Nanobody substitutions against a Bacteroidota mRNA interferase

The target is an mRNA interferase from Bacteroidota, and the binder is a nanobody; residues are numbered in sequence along each chain.

Target sequence: MVTKPFEIYLANLNQKKGHEVGKTRPVVVVHSQLIEGLLTTSMICPITTQLSSATLLRVHIPFQDAATTGLSGPSDVIVDQIRSIDNQRLIKKLGELPSAQAEQLQKNLQTILAV

Starting nanobody, the first template: EVQLVESGGGLVQPGGSLRLSCTASGMFPSNNRMGWYRQAPGNQRELAATITTGGYTNYADSVKGRFTISRDKNTVYLQMNSLKPEDTAVYYCHLSFLDGDGYYFEYWGQGTQVTVSS

Predicted starting complex, target first:
Amino acid sequence: MVTKPFEIYLANLNQKKGHEVGKTRPVVVVHSQLIEGLLTTSMICPITTQLSSATLLRVHIPFQDAATTGLSGPSDVIVDQIRSIDNQRLIKKLGELPSAQAEQLQKNLQTILAV
Amino acid sequence: EVQLVESGGGLVQPGGSLRLSCTASGMFPSNNRMGWYRQAPGNQRELAATITTGGYTNYADSVKGRFTISRDKNTVYLQMNSLKPEDTAVYYCHLSFLDGDGYYFEYWGQGTQVTVSS
Repeated sequence: MVTKPFEIYLANLNQKKGHEVGKTRPVVVVHSQLIEGLLTTSMICPITTQLSSATLLRVHIPFQDAATTGLSGPSDVIVDQIRSIDNQRLIKKLGELPSAQAEQLQKNLQTILAV
Repeated sequence: EVQLVESGGGLVQPGGSLRLSCTASGMFPSNNRMGWYRQAPGNQRELAATITTGGYTNYADSVKGRFTISRDKNTVYLQMNSLKPEDTAVYYCHLSFLDGDGYYFEYWGQGTQVTVSS
């Protein structure tokens, strides 16, 4: 599996097996296209429906973009919860971030990472 | 429990029309996505059309201009016009949503057969 920047996937982020196995949530891929296919992991940020007015730590995904994103409601990217996950945890692709939100996410990540 | 009840399938000649309906019942968030996926024998299940509670639609390229999805609260309709033999499949109603914590859930209907044959 090869993931591309700003693709949105359903992912299983649960750490343990048991009754929580099988729950999935959307994530957005944030790693560079320069490392596509080089790793069995992907860098991702989770997406939540618990919306916030925080502008640096969140990128808002409006519901009107649902045809592009595949999401079923207004959502935020949680920028500061960036992490690496095994590609086997990626269940299916839902869609992609629109260009405006992808650009905003890049800016927010650069700021948070002091680069 | 969430339940999806489908109706409207059947046999039609090429160029004909059918209208599918599906009603979702049970407890689920007001923001959600409903629609139709289809599966022909020997193929994977694929999107036909979806619509959100906000009215945002998505169509497979193969059905654009021929199929129209619409929605009244928890009932979704698929108007299928200019039907072709390639549209022959089992059509499954689908409901998906993110819960209050952002977890994804989806539900499927039992499927209704659509057959386009002369």

The structures and outcomes here are all a prediction model's view of the interface, not laboratory results.

Which better describes the variant carrying R33K, G100K and G102M: a stronger predicted binder than the template, or a weaker one? A far weaker one. In the template, the binder's Arg33 side chain hydrogen-bonds to the backbone of target Ala66 and Leu71 and rests on Gly70, while Gly100 and Gly102 make backbone hydrogen bonds to Gln50 and Thr49. With all three changed, the model no longer places the binder with confidence. A long Met where glycine had no side chain may be part of the trouble, but the three are not separated. The template stands.

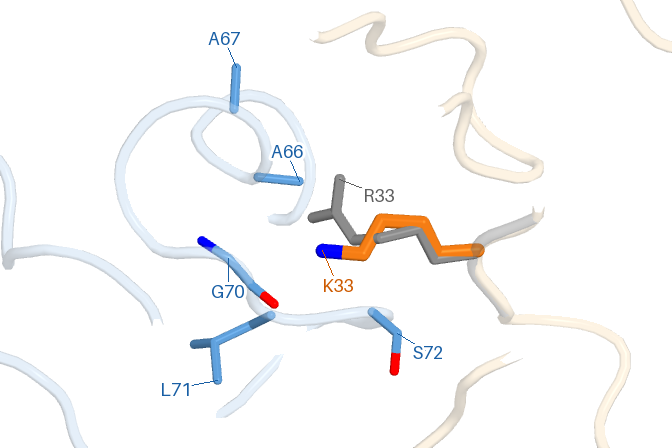
Close-up of R33K laid onto the template's pose, with the old side chain gray, the new one orange and target residues Ala66, Ala67, Gly70, Leu71 and Ser72 blue. Here and below, any dashes link polar atoms that lie close in one sampled model; the text follows the consensus of the predictions, so the two can differ.

How do T53S, G102S and Y103D together change predicted binding? They erode it badly. Binder Tyr103 lies against target Lys23 and Arg25, Gly102 bonds through its backbone to Thr49, and Thr53 only grazes Phe63. None of these contacts can be read reliably in the variant. An acid near two basic residues sounds attractive, yet Asp gives up tyrosine's aromatic surface, which may cost more. The template is unchanged.

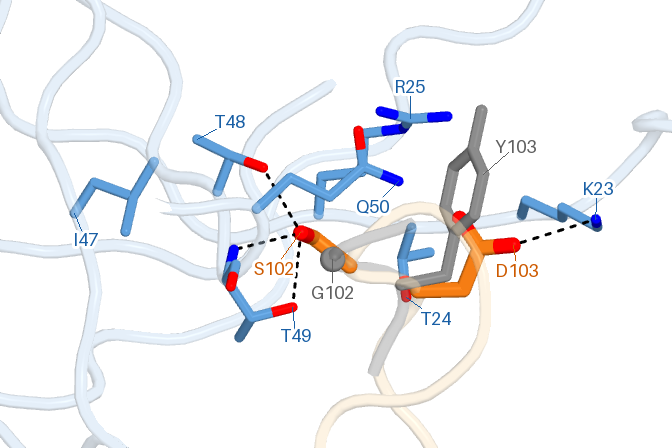
Close-up of G102S and Y103D near target residues Lys23, Thr24, Arg25, Ile47, Thr48, Thr49 and Gln50.

Any predicted benefit from Y56Q, F97R and Y103W? None; the trio is a serious liability. Binder Tyr56 starts out against target Phe63 and Gln64, Phe97 lightly meets Ser72, and Tyr103 covers Lys23 and Arg25. The new arrangement is too uncertain to interpret. Trp keeps an aromatic ring at 103, so the fault may lie elsewhere, perhaps in the charge that F97R puts in place of a greasy ring. We return to the same template.

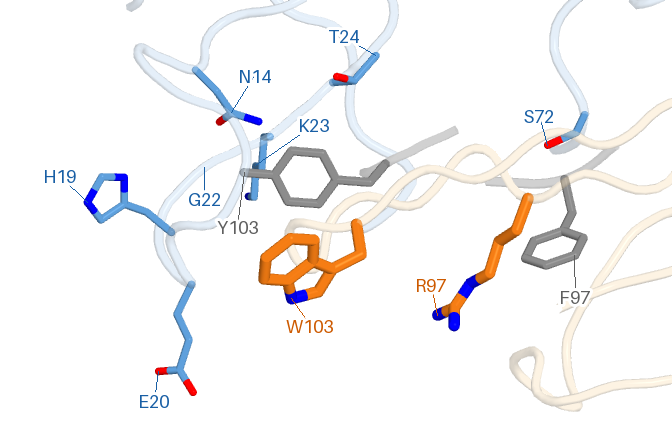
Close-up of Y103W and F97R, with target residues Asn14, His19, Glu20, Gly22, Lys23, Thr24 and Ser72 drawn.

Would D99R, G100A and Y103M make a stronger binder than the template, or a weaker one? Much weaker, by prediction. Binder Asp99 and Gly100 offer backbone hydrogen bonds to target Thr49 and Gln50, beside Tyr103 on Lys23 and Arg25. After the change the model finds no dependable placement. D99R reverses a charge, which may disturb the loop, though its partners could equally be responsible. Nothing carries forward.

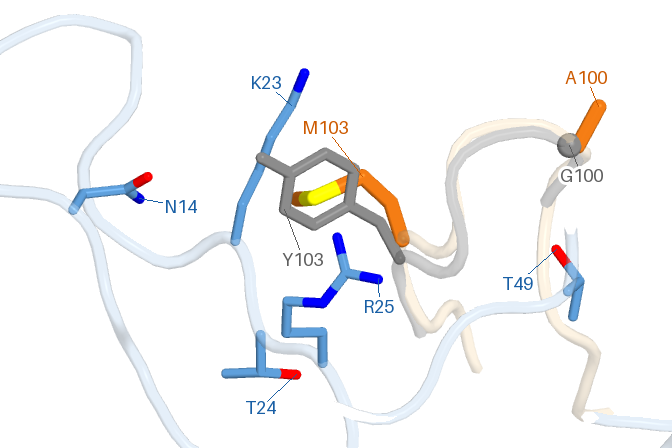
Close-up of Y103M and G100A laid onto the template's pose, beside target residues Asn14, Lys23, Thr24, Arg25 and Thr49.

What do F97Y, G102S and F105Y do to predicted binding? They weaken it greatly. Each substitution looks modest: two add a hydroxyl to a ring, and one gives glycine a small side chain. Binder Phe97 has only a light contact with target Ser72, Phe105 has no steady one, and Gly102 bonds through its backbone to Thr49. Confidence in the whole pose goes. Perhaps position 102 tolerates little added bulk, but the group cannot prove it. The template holds.

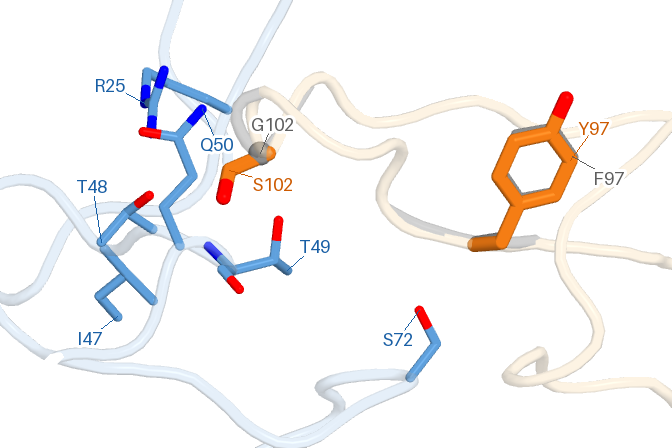
Close-up of G102S and F97Y laid onto the template's pose, with target residues Arg25, Ile47, Thr48, Thr49, Gln50 and Ser72 drawn.

Is there any predicted gain in G100Y with Y104F? No, a heavy loss. Binder Tyr104 rests on target Leu10 and pairs backbone to backbone with Thr24; Gly100 bonds through its backbone to Gln50. The variant leaves no trustworthy contacts to compare. Phe keeps the ring at 104 but lacks the hydroxyl, which may matter, and the large new ring at 100 may matter too. The template remains as before.

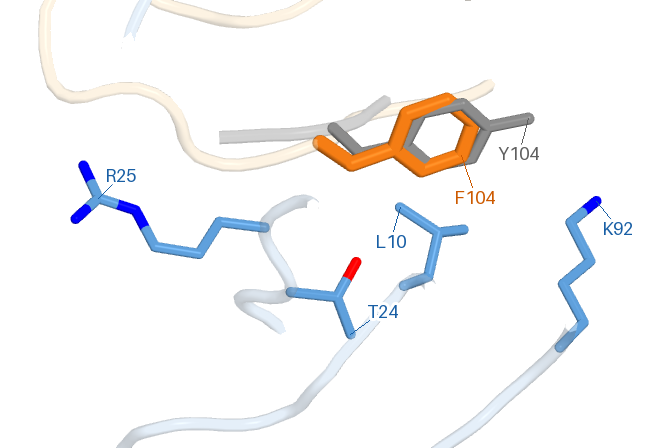
Close-up of Y104F near target residues Leu10, Thr24, Arg25 and Lys92.

Which describes the Y56R and F97L variant, stronger or weaker? Far weaker, according to the model. Binder Tyr56 packs against target Phe63 and Gln64, and Phe97 just meets Ser72. The variant's pose is unresolved. Placing a charge beside greasy Phe63 is plausibly a poor trade, while F97L, which stays greasy but loses the ring, may also contribute. Neither substitution is kept.

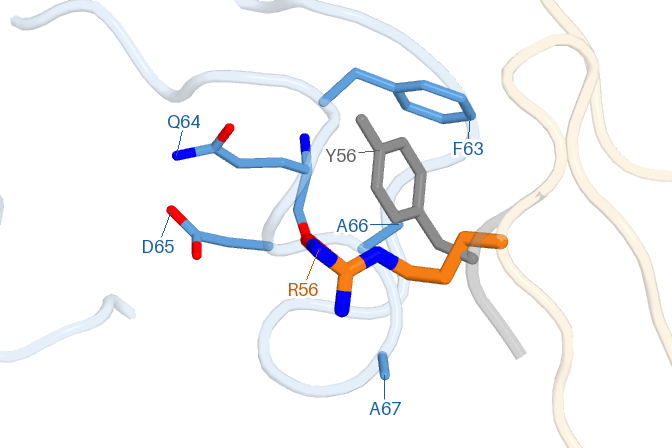
Close-up of Y56R with target residues Phe63, Gln64, Asp65, Ala66 and Ala67.

How do R33M, Y56S and Y104L alter predicted binding? They undermine it severely. Three contacts are at stake: binder Arg33 with the backbone of target Ala66 and Leu71, Tyr56 with Phe63 and Gln64, and Tyr104 with Leu10 and Thr24. None is confidently retained. Met has neither arginine's charge nor its hydrogen-bonding ability, a likely handicap at 33, though not an isolated one. The template stays put.

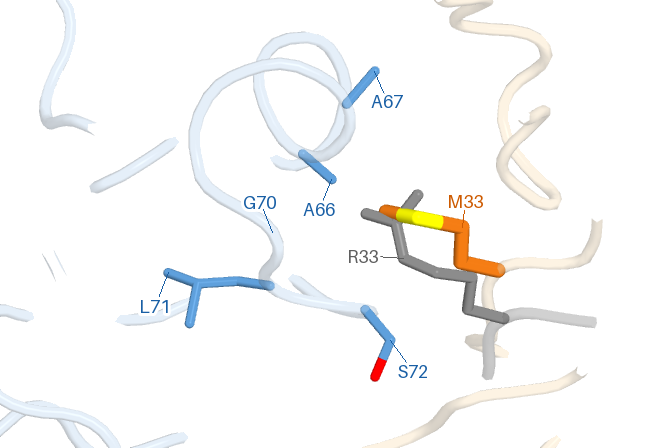
Close-up of R33M with target residues Ala66, Ala67, Gly70, Leu71 and Ser72.

Does the pair N31F and E106D bring any predicted benefit? None; it does marked harm. Binder Asn31 sits against target Phe63, and Glu106 forms a salt bridge with Lys92. One might expect a second Phe to suit Phe63, and Asp does keep the acid. Still, the model cannot settle the complex. Exchanging a small polar residue for a bulky greasy one may be the problem, but the pair leaves this open. The template is untouched.

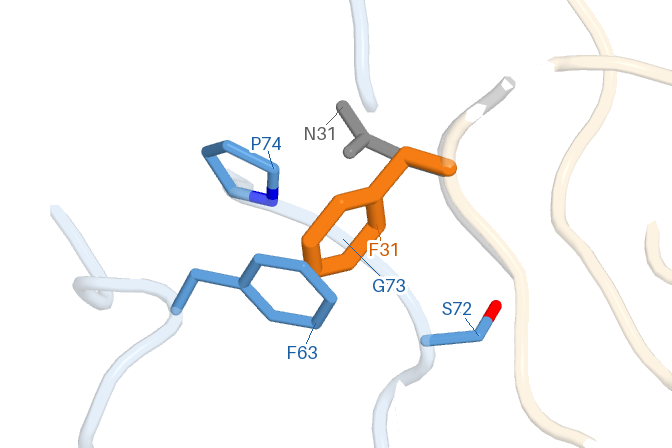
Close-up of N31F laid onto the template's pose, with target residues Phe63, Ser72, Gly73 and Pro74 drawn.

With Y56Q and D99H, is the nanobody a stronger binder or a weaker one? Considerably weaker, as predicted. Gln replaces the binder's Tyr56 ring near target Phe63 and Gln64; His replaces Asp99, whose backbone bonds to Thr49. The resulting interface is not defined well enough to read. Losing the acid at 99 may hurt, but so may the change at 56. The template does not move.

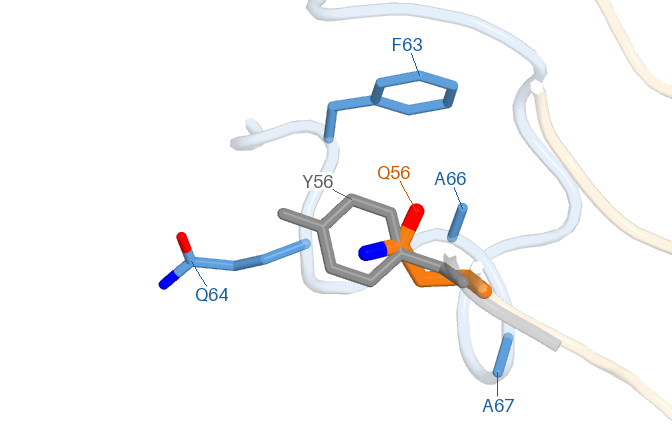
Close-up of Y56Q with target residues Phe63, Gln64, Ala66 and Ala67.

What follows from D101L, G102D and Y104F? A steep predicted loss of binding. Binder Asp101 hydrogen-bonds to target Gln50 and, through its backbone, to Arg25; Gly102 meets Thr49, and Tyr104 meets Leu10 and Thr24. The model offers no reliable replacement for these contacts. Asp at 102 again adds a side chain where glycine has none, a plausible but unproven cause. The step is set aside.

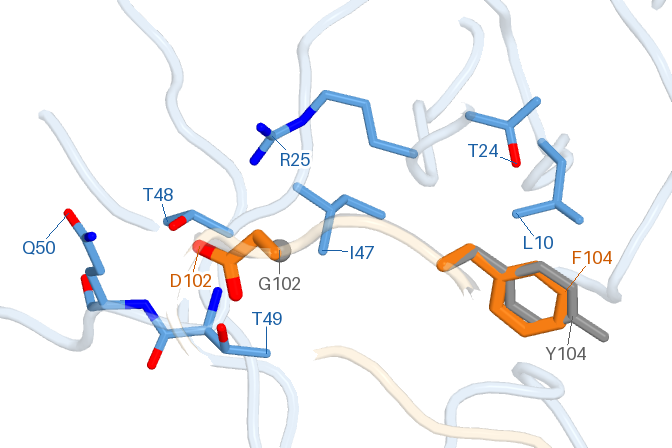
Close-up of Y104F and G102D laid onto the template's pose, with target residues Leu10, Thr24, Arg25, Ile47, Thr48, Thr49 and Gln50.

Any binding benefit from S96P, G100A and Y103Q? The prediction says no, and by a wide margin. Binder Ser96 lightly meets target Ser72, Gly100 bonds through its backbone to Gln50, and Tyr103 lies on Lys23 and Arg25. Afterward, the pose is unsettled. Gln is polar but cannot supply tyrosine's aromatic surface, which may explain part of the loss. The starting nanobody is still the template.

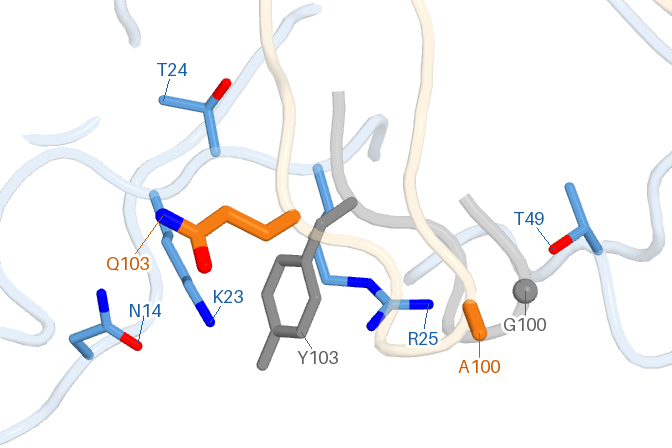
Close-up of Y103Q and G100A laid onto the template's pose, with target residues Asn14, Lys23, Thr24, Arg25 and Thr49.

Do N58T, G100R and F105H give a stronger binder or a weaker one? A stronger one, by prediction. Binder residue 58 still only brushes target Ala67, Arg100 keeps the backbone bond to Gln50, and His105 has no steady contact. Elsewhere, Tyr56 gains Ala66, while Asp101 loses its bond to Gln50 and Glu106 its salt bridge with Lys92. These contacts do not explain the gain, nor does the trio show which substitution earns it. All three enter the new template.

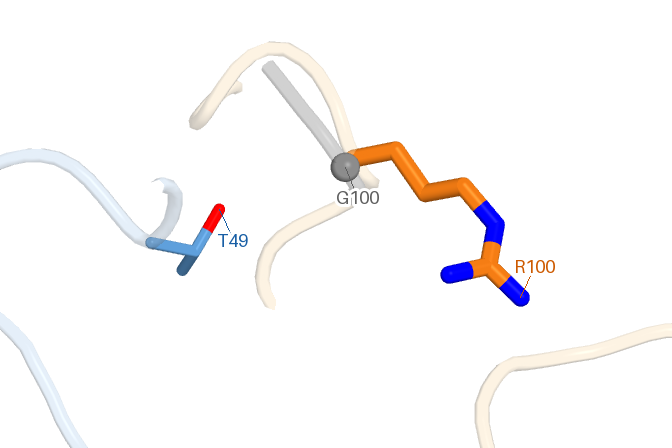
Close-up of G100R beside target residue Thr49.

How do Y56H and Y104V change binding from this new template? They are predicted to damage it severely. Binder Tyr56 now packs on target Phe63, Gln64 and Ala66, and Tyr104 still meets Leu10 and Thr24. Neither set of contacts is recovered with confidence. Val lacks both the ring and the hydroxyl of Tyr104, a reasonable suspect, though His at 56 shares the blame. The template keeps its three recent substitutions and adds none.

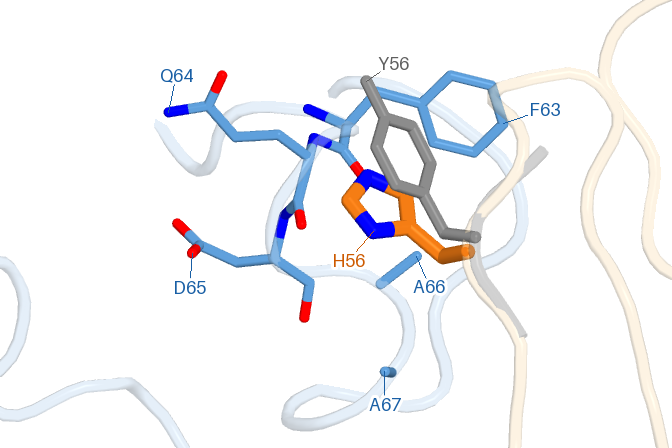
Close-up of Y56H laid onto the template's pose, with target residues Phe63, Gln64, Asp65, Ala66 and Ala67 drawn.

Is there a predicted benefit from Y56T and S96D? Yes, a clear one. Thr56 gives up the packing on target Phe63, Gln64 and Ala66, but its side chain hydrogen-bonds to the backbone of Gln64 and it packs on Ala67. Asp96 still only lightly meets Ser72. Around them, binder Asn31 gains Pro74 and Arg33 gains Ser72; Arg33 loses Ala66 and Gly70 contacts, and Asn32 loses its backbone pairing with Ser72. A small polar residue may suit 56 here, but S96D could also contribute. Both join the template.

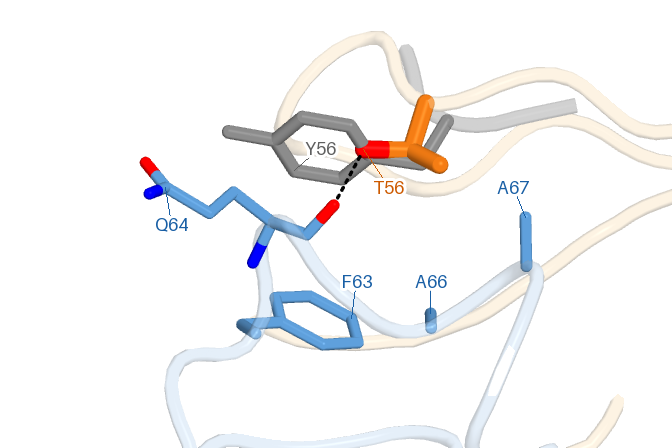
Close-up of Y56T with target residues Phe63, Gln64, Ala66 and Ala67.

Finally, which is the D96T, L98Y and D101V variant: stronger than the template, or weaker? Far weaker, the model predicts. Binder Leu98 packs on target Pro26 and Thr49, Asp101 bonds through its backbone to Arg25, and Asp96 lightly meets Ser72. No clear interface replaces them. Tyr is larger and more polar than Leu, perhaps a poor match at 98, but the other two changes confuse the verdict. The template keeps N58T, G100R, F105H, Y56T and S96D.

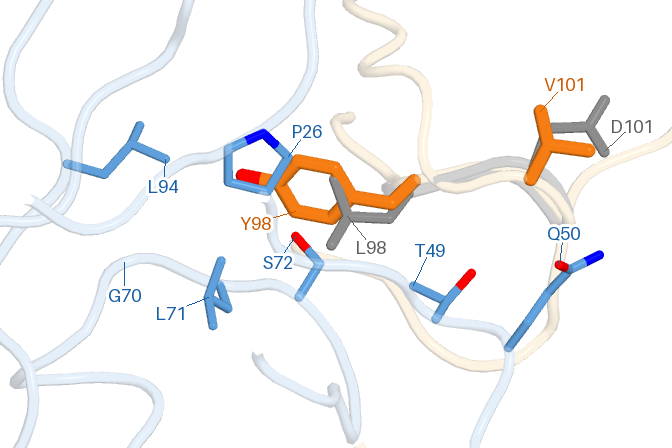
Close-up of L98Y and D101V with target residues Pro26, Thr49, Gln50, Gly70, Leu71, Ser72 and Leu94.

That template is the overall best, predicted to be far better than the start, with a confidently modelled interface.

Final nanobody: EVQLVESGGGLVQPGGSLRLSCTASGMFPSNNRMGWYRQAPGNQRELAATITTGGTTTYADSVKGRFTISRDKNTVYLQMNSLKPEDTAVYYCHLDFLDRDGYYHEYWGQGTQVTVSS

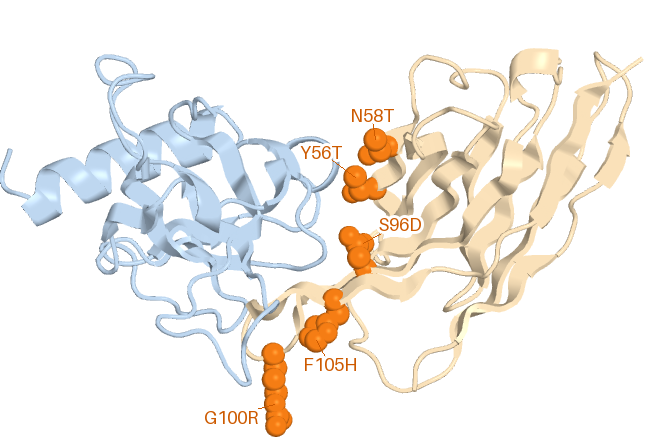
The whole final complex, with the target pale blue, the binder pale orange and the side chains that differ from the start shown as orange spheres.

So what does this target seem to want? The predictions favor a third binder loop that keeps Leu98 on target Pro26 and Thr49, Tyr103 on Lys23 and Arg25, and Tyr104 on Leu10 and Thr24. Every replacement tried at these positions accompanies a large loss, though always in company. Gly102 looks best left bare: Met, Ser and Asp all appear in failed groups. Asp99 and Asp101 are also safer kept, since both contribute backbone bonds and every variant replacing them falls far behind.

In the first loop, the predictions favor Arg33, with its charge and hydrogen-bonding side chain, and a small polar Asn31 near Phe63 and Pro74. At 56, Thr is favored in the company of S96D, while Gln, Arg, Ser and His appear only in losing combinations; an aromatic ring is not essential there. Position 100 accepts Arg within a successful trio, so glycine is not required. Nor does the lost salt bridge from Glu106 to Lys92 prevent improvement. What to avoid, then, is disturbing several loop contacts at once, and crediting any one substitution with what only a group has shown.